Shaping a helical minibinder against YccM

A phenylalanine on a loop, with a cysteine close by on either side, marked the binding site on the target, the electron transport protein YccM from Blautia. Nothing here was measured: every structure and every effect on binding was predicted.

The target sequence, possibly a single domain, was: MKKNHIGNLNKTQCFGCTACAYTCPFGAIIMERDQEGFFYPRVDEQKCTDCGRCRRICPSVNPKDMTNSP

The 75-residue starting binder was: SIKRIIRKIIRALRRMASKSNKRQARRIVQKLQYFVEQGLSKKTLKFILEMLIKQVSSEEFKRVLKDALKEVEQQ

Predicted starting complex, target first:
């Protein structure tokens, strides 16, 4: 079971920016809408290499990396 | 301040919520409350608002978010 991908993120933390799907070089991440219209990532575990790119780019995992530059 | 802008959004959404859109309002509020706790910058709040505007179906909620985005840009 792969654990280093964005699929395990609490949905409250996701604001639907799609950066995770965009950064994945293996196309393992698809953004899908829920019943209220909010986008969330779904990860294909078979394509995922457990590389962690999607978590590193996610603003909710690393909020300071987007915003607090001197 | 950024926290003040977010609190204004939350109050407006809660005031406008009806039975038909209450769940959507709750989801927006939960996300904004989470991000307030993370210590947002102006750039991050602007980005979050832009993304939420694209996803929200309620025209009333979109207007609230768009007004807040303008206020963020003015600071």

That phenylalanine was target F15. The binder laid its second and third helices across it and across a neighboring target strand bearing F38, F39 and Y40. Each trial made substitutions in the best design so far, called the parent, and was compared with it.

Trial 1 changed I to M at position 48, in helix 3, where isoleucine rested against target F15. Per the model, this probably did not alter affinity, and the parent stayed. Methionine met the same ring, so a flexible hydrophobic chain apparently served as well as a branched one.

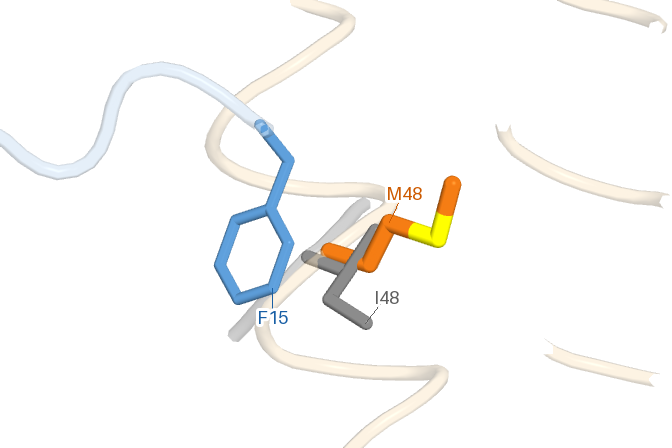
I to M at position 48 beside target F15, with the old side chain gray, the new one orange and target residues blue. These views use one predicted model apiece and draw its polar contacts as dashes; the text counts only contacts that most of the models share.

Trial 2 changed Q to E at position 24, in helix 2. The glutamine lay against target F38 and hydrogen-bonded to the backbone of target E36. The substitution probably left the modelled binder holding less tightly, and it was dropped. Glutamate still touched F38 but lost the hydrogen bond, presumably because a carboxylate, unlike an amide, has no hydrogen to offer a backbone carbonyl.

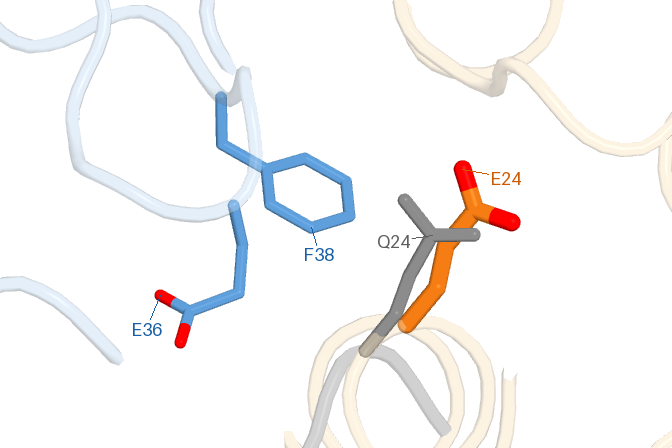
Q to E at position 24, with target E36 and F38.

Trial 3 combined I to E at position 28 with F to L at position 47. The isoleucine had touched target F38, and the phenylalanine target F15 and C17. The model said the pair greatly weakened the interface, so neither was kept. The variant could not be placed reliably. A charge pressed against an aromatic ring was a plausible cost, as was the smaller side chain at 47.

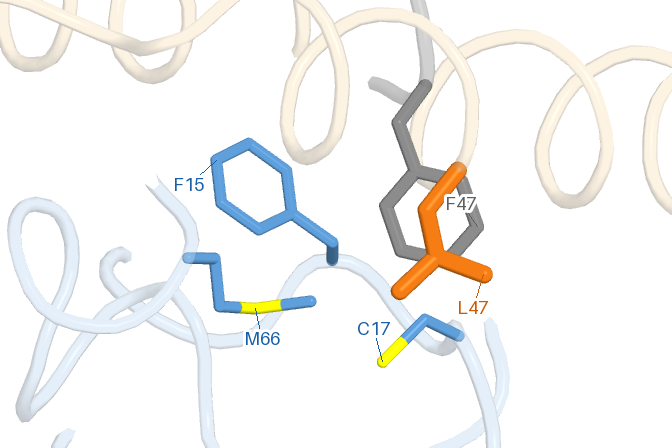
F to L at position 47, with target F15, C17 and M66.

Trial 4 changed Q to E at position 24, R to M at position 27 and I to L at position 48. Binder Q24 and R27 adjoined target F38, Q24 also bonded to the target E36 backbone, and I48 met target F15. The mutant was expected to bind more avidly than the parent, and replaced it. Each new residue kept its aromatic partner, while binder T44 reached F15. Binder K31 leaned onto target Y40, leaving F38 and the target K11 backbone. Since E24 alone had hurt, and again lacked its hydrogen bond, the gain likely came from the hydrophobic fit of M27 or L48, or from the combination.

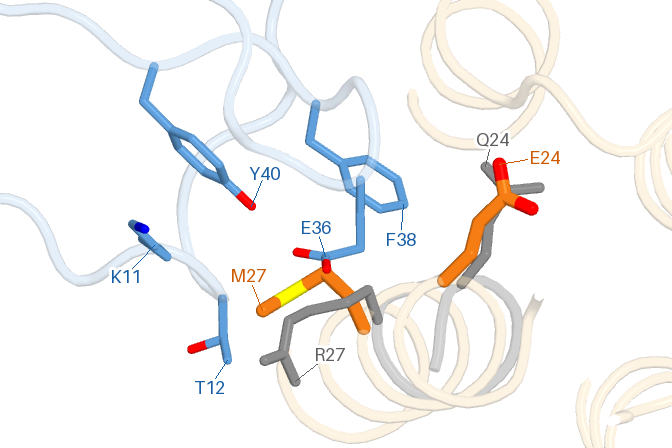
R to M at position 27 and Q to E at position 24, with target K11, T12, E36, F38 and Y40.

Trial 5 changed F to L at position 35 and Q to N at position 38, both in helix 2. The phenylalanine touched target Q13, F15 and S60, whereas the glutamine had no lasting partner. For this variant the predicted strength of binding grew, and it became the parent. Binder L35 touched only F15, and N38 remained unengaged. Binder K31 and Y34 now met F15 as T44 and F47 left it, and Y34 traded its hydrogen bond with Q13 for one with the S60 backbone. The smaller leucine may have let helix 2 settle closer, although neither substitution was tested alone.

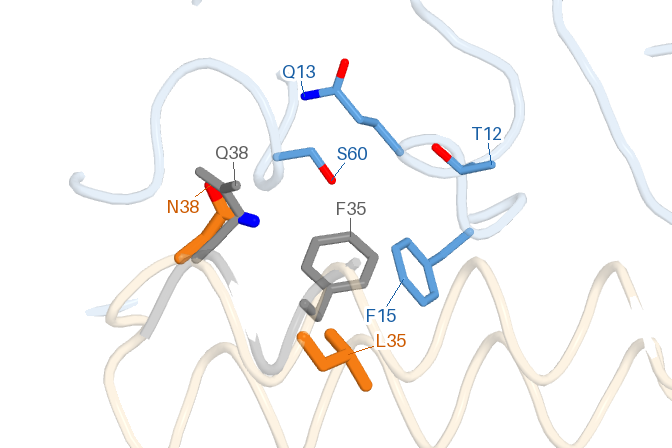
F to L at position 35 and Q to N at position 38, with target T12, Q13, F15 and S60.

Trial 6 changed L to Y at position 48 and M to Q at position 51. Both old residues touched target F15, with the leucine also on target P59 and the methionine on target C17. As a result of the pair, predicted affinity was lost, and the parent stood. Those contacts survived, and Y48 added hydrogen bonding to target S60, though binder Y34 left F15. Burying polar groups on a hydrophobic patch may have cost more than the new bonding repaid.

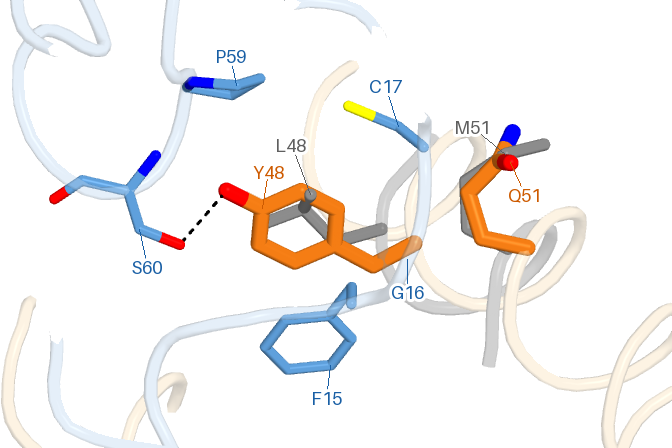
L to Y at position 48 and M to Q at position 51, with target F15, C17, P59 and S60.

Trial 7 changed L to F at position 35, K to V at position 43 and L to I at position 52. Both leucines sat against target F15, and the lysine grazed target M66 and S69. Per the model, the set probably lowered affinity, and it was discarded. V43 found no stable partner, and I52 left F15, only brushing target F38. Binder F35 regained target Q13, while binder K31 and Y34 came off F15. Poorer enclosure of that ring was a likely cause.

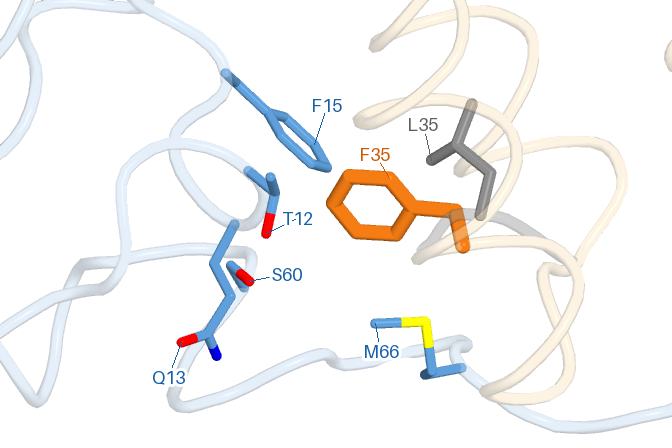
L to F at position 35, with target T12, Q13, F15, S60 and M66.

Trial 8 changed Q to R at position 30, which lay against target T12, and K to Q at position 43, which skimmed target M66 and S69. The pair probably left the modelled binder holding about as tightly, so the parent was retained. Arginine kept the T12 contact and glutamine made no persistent one, suggesting that charge mattered little at these margins.

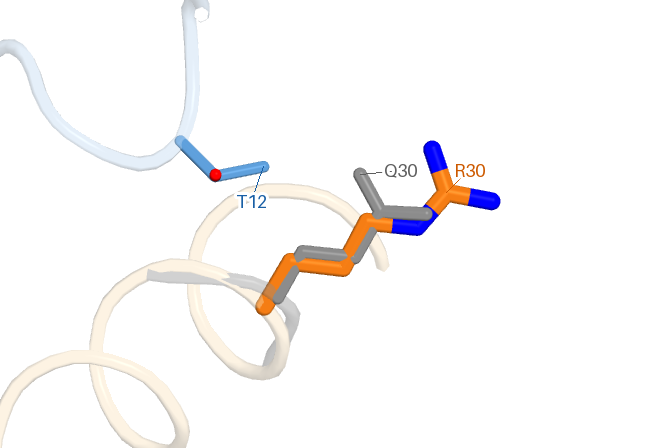
Q to R at position 30, with target T12.

Trial 9 changed K to F at position 31, F to E at position 47 and Q to Y at position 55. The lysine touched target T12, F15 and Y40, and hydrogen-bonded to Y40 and the target C14 backbone. The phenylalanine covered target C17 and P59, while the glutamine touched target F38 and bonded to the backbone of target F15 and F39. The model said the set severely weakened the interface, and it was rejected. No trustworthy arrangement emerged. Bulky rings probably disrupted the hydrogen bonding, and glutamate may have suited its nonpolar surroundings poorly, but the effects could not be separated.

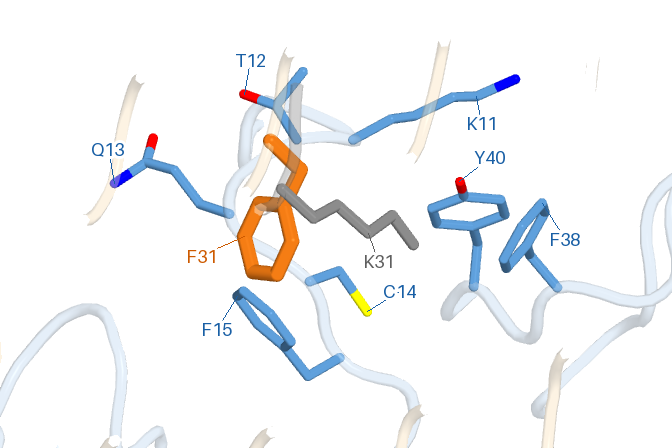
K to F at position 31, overlaid on the parent's pose, with target K11, T12, C14, F15, F38 and Y40.

Trial 10 changed L to V at position 40, in the loop between helices 2 and 3, where leucine only just reached target P63. The mutant was expected to bind more avidly than the parent, and was carried forward. Valine nestled against P63, its shorter side chain perhaps letting the loop approach the proline ring. Elsewhere, binder K31 recovered target F38 and the K11 backbone but no longer leaned on target Y40. Binder Y34 bonded to target Q13 again, and both it and binder M51 left target F15.

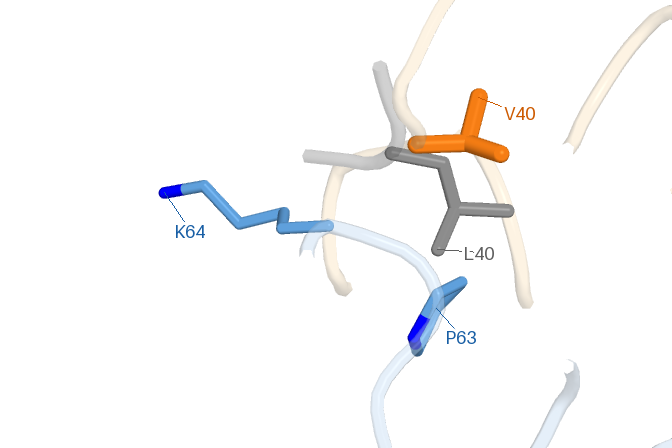
L to V at position 40, with target P63 and K64.

Trial 11 changed L to I at position 35, N to R at position 38 and K to Y at position 43. The leucine now bridged target F15 and P63, the asparagine grazed target P63 and K64, and the lysine rested on target M66. For this variant the computed strength of binding shrank sharply, and the parent stayed. R38 touched P63 and bonded to the backbone of target S60 and V61, but Y43 scarcely reached M66. Binder I35 and V40 missed P63, and the backbone hydrogen bond between binder S41 and P63 disappeared. The new bonding apparently could not compensate for an unseated loop.

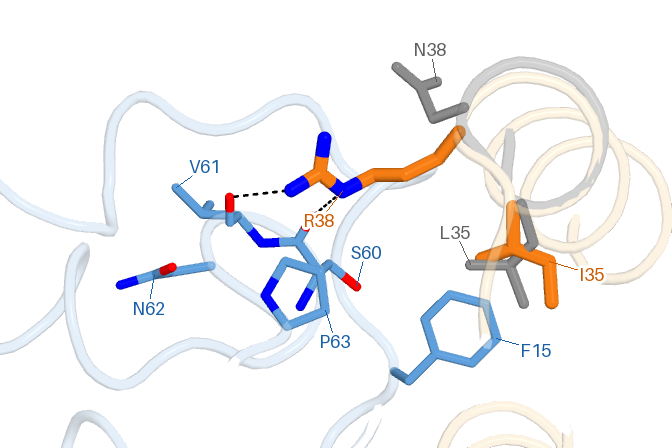
N to R at position 38 and L to I at position 35, with target F15, S60, V61 and P63.

Trial 12 changed E to L at position 24, beside target F38, and L to V at position 35, between target F15 and P63. As a result, much predicted affinity was lost, and neither was kept. L24 touched target E36 as well as F38, but V35 reached only F15, and binder V40 and S41 again lost P63. The resemblance to trial 11 suggested that side chains branching next to the backbone fitted position 35 poorly, though neither trial isolated that substitution.

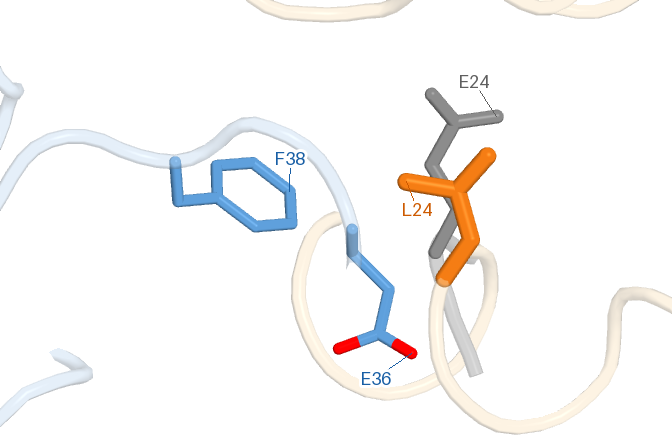
E to L at position 24, with target E36 and F38.

Trial 13 changed F to M at position 47 and Q to Y at position 55. The phenylalanine lay on target C17, P59 and P70, while the glutamine touched target F38 and F39 and bonded to the backbone of target F15 and F39. Per the model, the pair probably lowered affinity a great deal, and it was abandoned. The binder's placement became uncertain. A glutamine amide can donate and accept hydrogen bonds in a small space, which tyrosine likely could not mimic, although losing the ring at 47 may also have mattered.

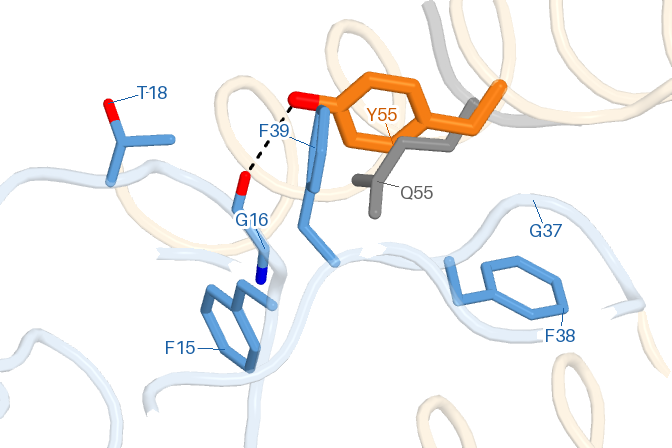
Q to Y at position 55, with target F15, G16, G37, F38 and F39.

Trial 14 changed N to D at position 38, which lightly touched target P63 and K64. This probably left the modelled binder holding far less tightly, so asparagine stayed. Aspartate made the same faint contacts, and binder L35 slipped off P63. So small a shift did not explain so large a loss; the added negative charge was a possible cause.

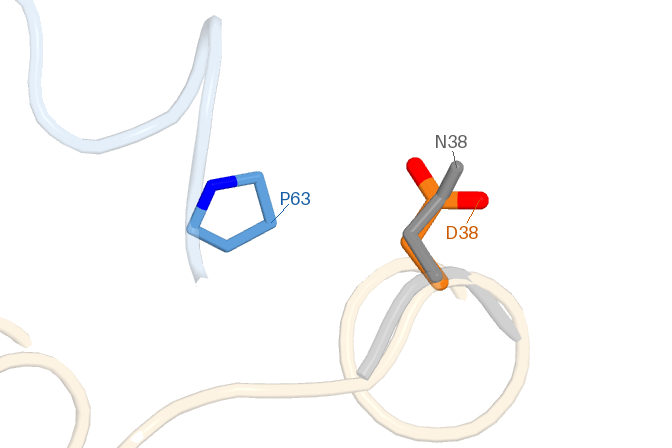
N to D at position 38, with target P63.

Trial 15 changed Q to N at position 30, next to target T12. The model said this left the interface about as strong, and the parent remained. The shorter amide still reached T12, which apparently sufficed, even though binder K31 lost touch with target F38.

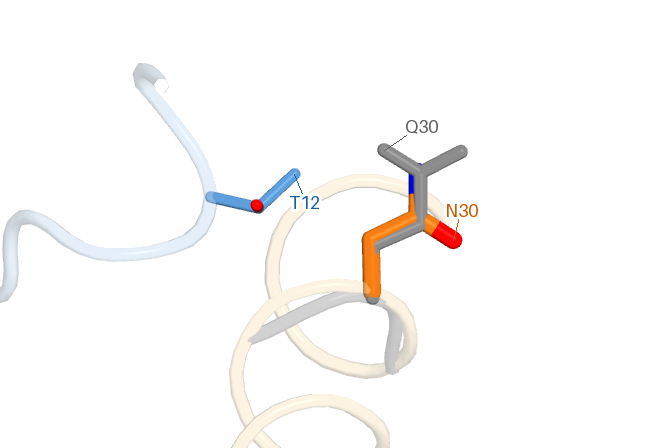
Q to N at position 30, with target T12.

Trial 16 changed Q to E at position 30, replacing the same neighbor of target T12. The mutant was expected to bind much as the parent did, and was not adopted. Glutamate also lay against T12. With arginine and asparagine tolerated too, this contact seemed indifferent to charge and exact length.

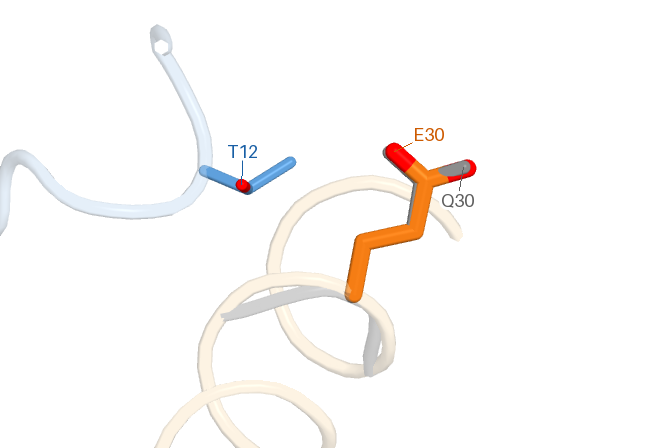
Q to E at position 30, with target T12.

Trial 17 changed Y to F at position 34, L to F at position 35 and Q to Y at position 55. The tyrosine hydrogen-bonded to target Q13 and the S60 backbone, the leucine spanned target F15 and P63, and the glutamine held the backbone of target F15 and F39. For this variant the predicted strength of binding shrank drastically, and the parent stood. No dependable complex was obtained. Removing the hydroxyl at 34 and the amide at 55 plausibly stripped away polar anchors, and the ring at 35 may have added crowding.

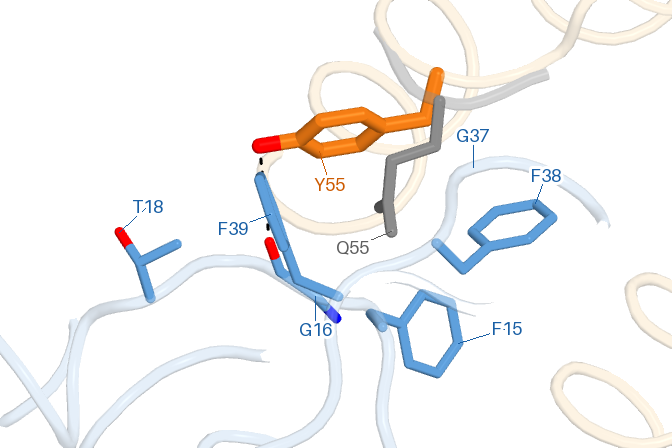
Q to Y at position 55, with target F15, G16, G37, F38 and F39.

The best design was therefore that of trial 10, predicted to bind far better than the start, with a confidently modelled interface. It carried E24, M27 and L48 from trial 4, L35 and N38 from trial 5, and V40 from trial 10.

Its sequence was: SIKRIIRKIIRALRRMASKSNKREARMIVQKLQYLVENGVSKKTLKFLLEMLIKQVSSEEFKRVLKDALKEVEQQ

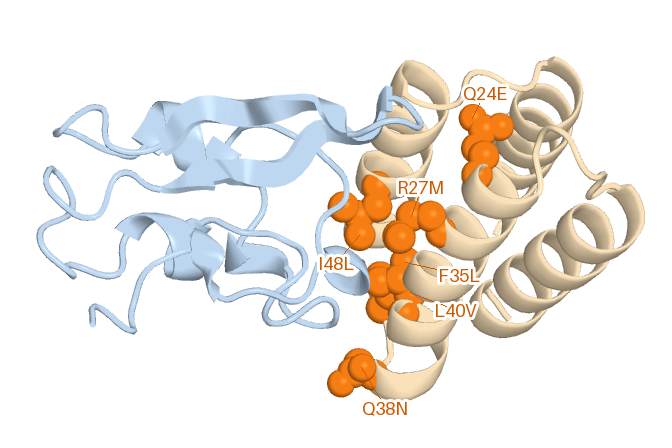
The final complex, with the target pale blue, the binder pale orange and side chains differing from the start as orange spheres.

Overall, the predictions favored hydrophobic cover for the target's rings. Binder leucines at 35, 48 and 52 surrounded target F15, binder M27 and I28 lay on target F38, and binder F47 and M51 covered target C17. They also favored a compact valine at 40, seated on target P63 beside the backbone bond from binder S41. Hydrogen bonds from binder K31, Y34 and Q55, largely to the target backbone, seemed worth preserving, although those residues were only ever replaced alongside others. Position 30 accepted varied polar side chains.

The predictions disfavored aspartate at 38 and, as a lone substitution, glutamate at 24. With less certainty, because the substitutions came in groups, they also disfavored tyrosine at 55, phenylalanine, isoleucine or valine at 35, and charged or polar groups at 28, 47, 48 and 51. Extra hydrogen bonds did not rescue variants that disturbed the hydrophobic fit around target F15 and P63.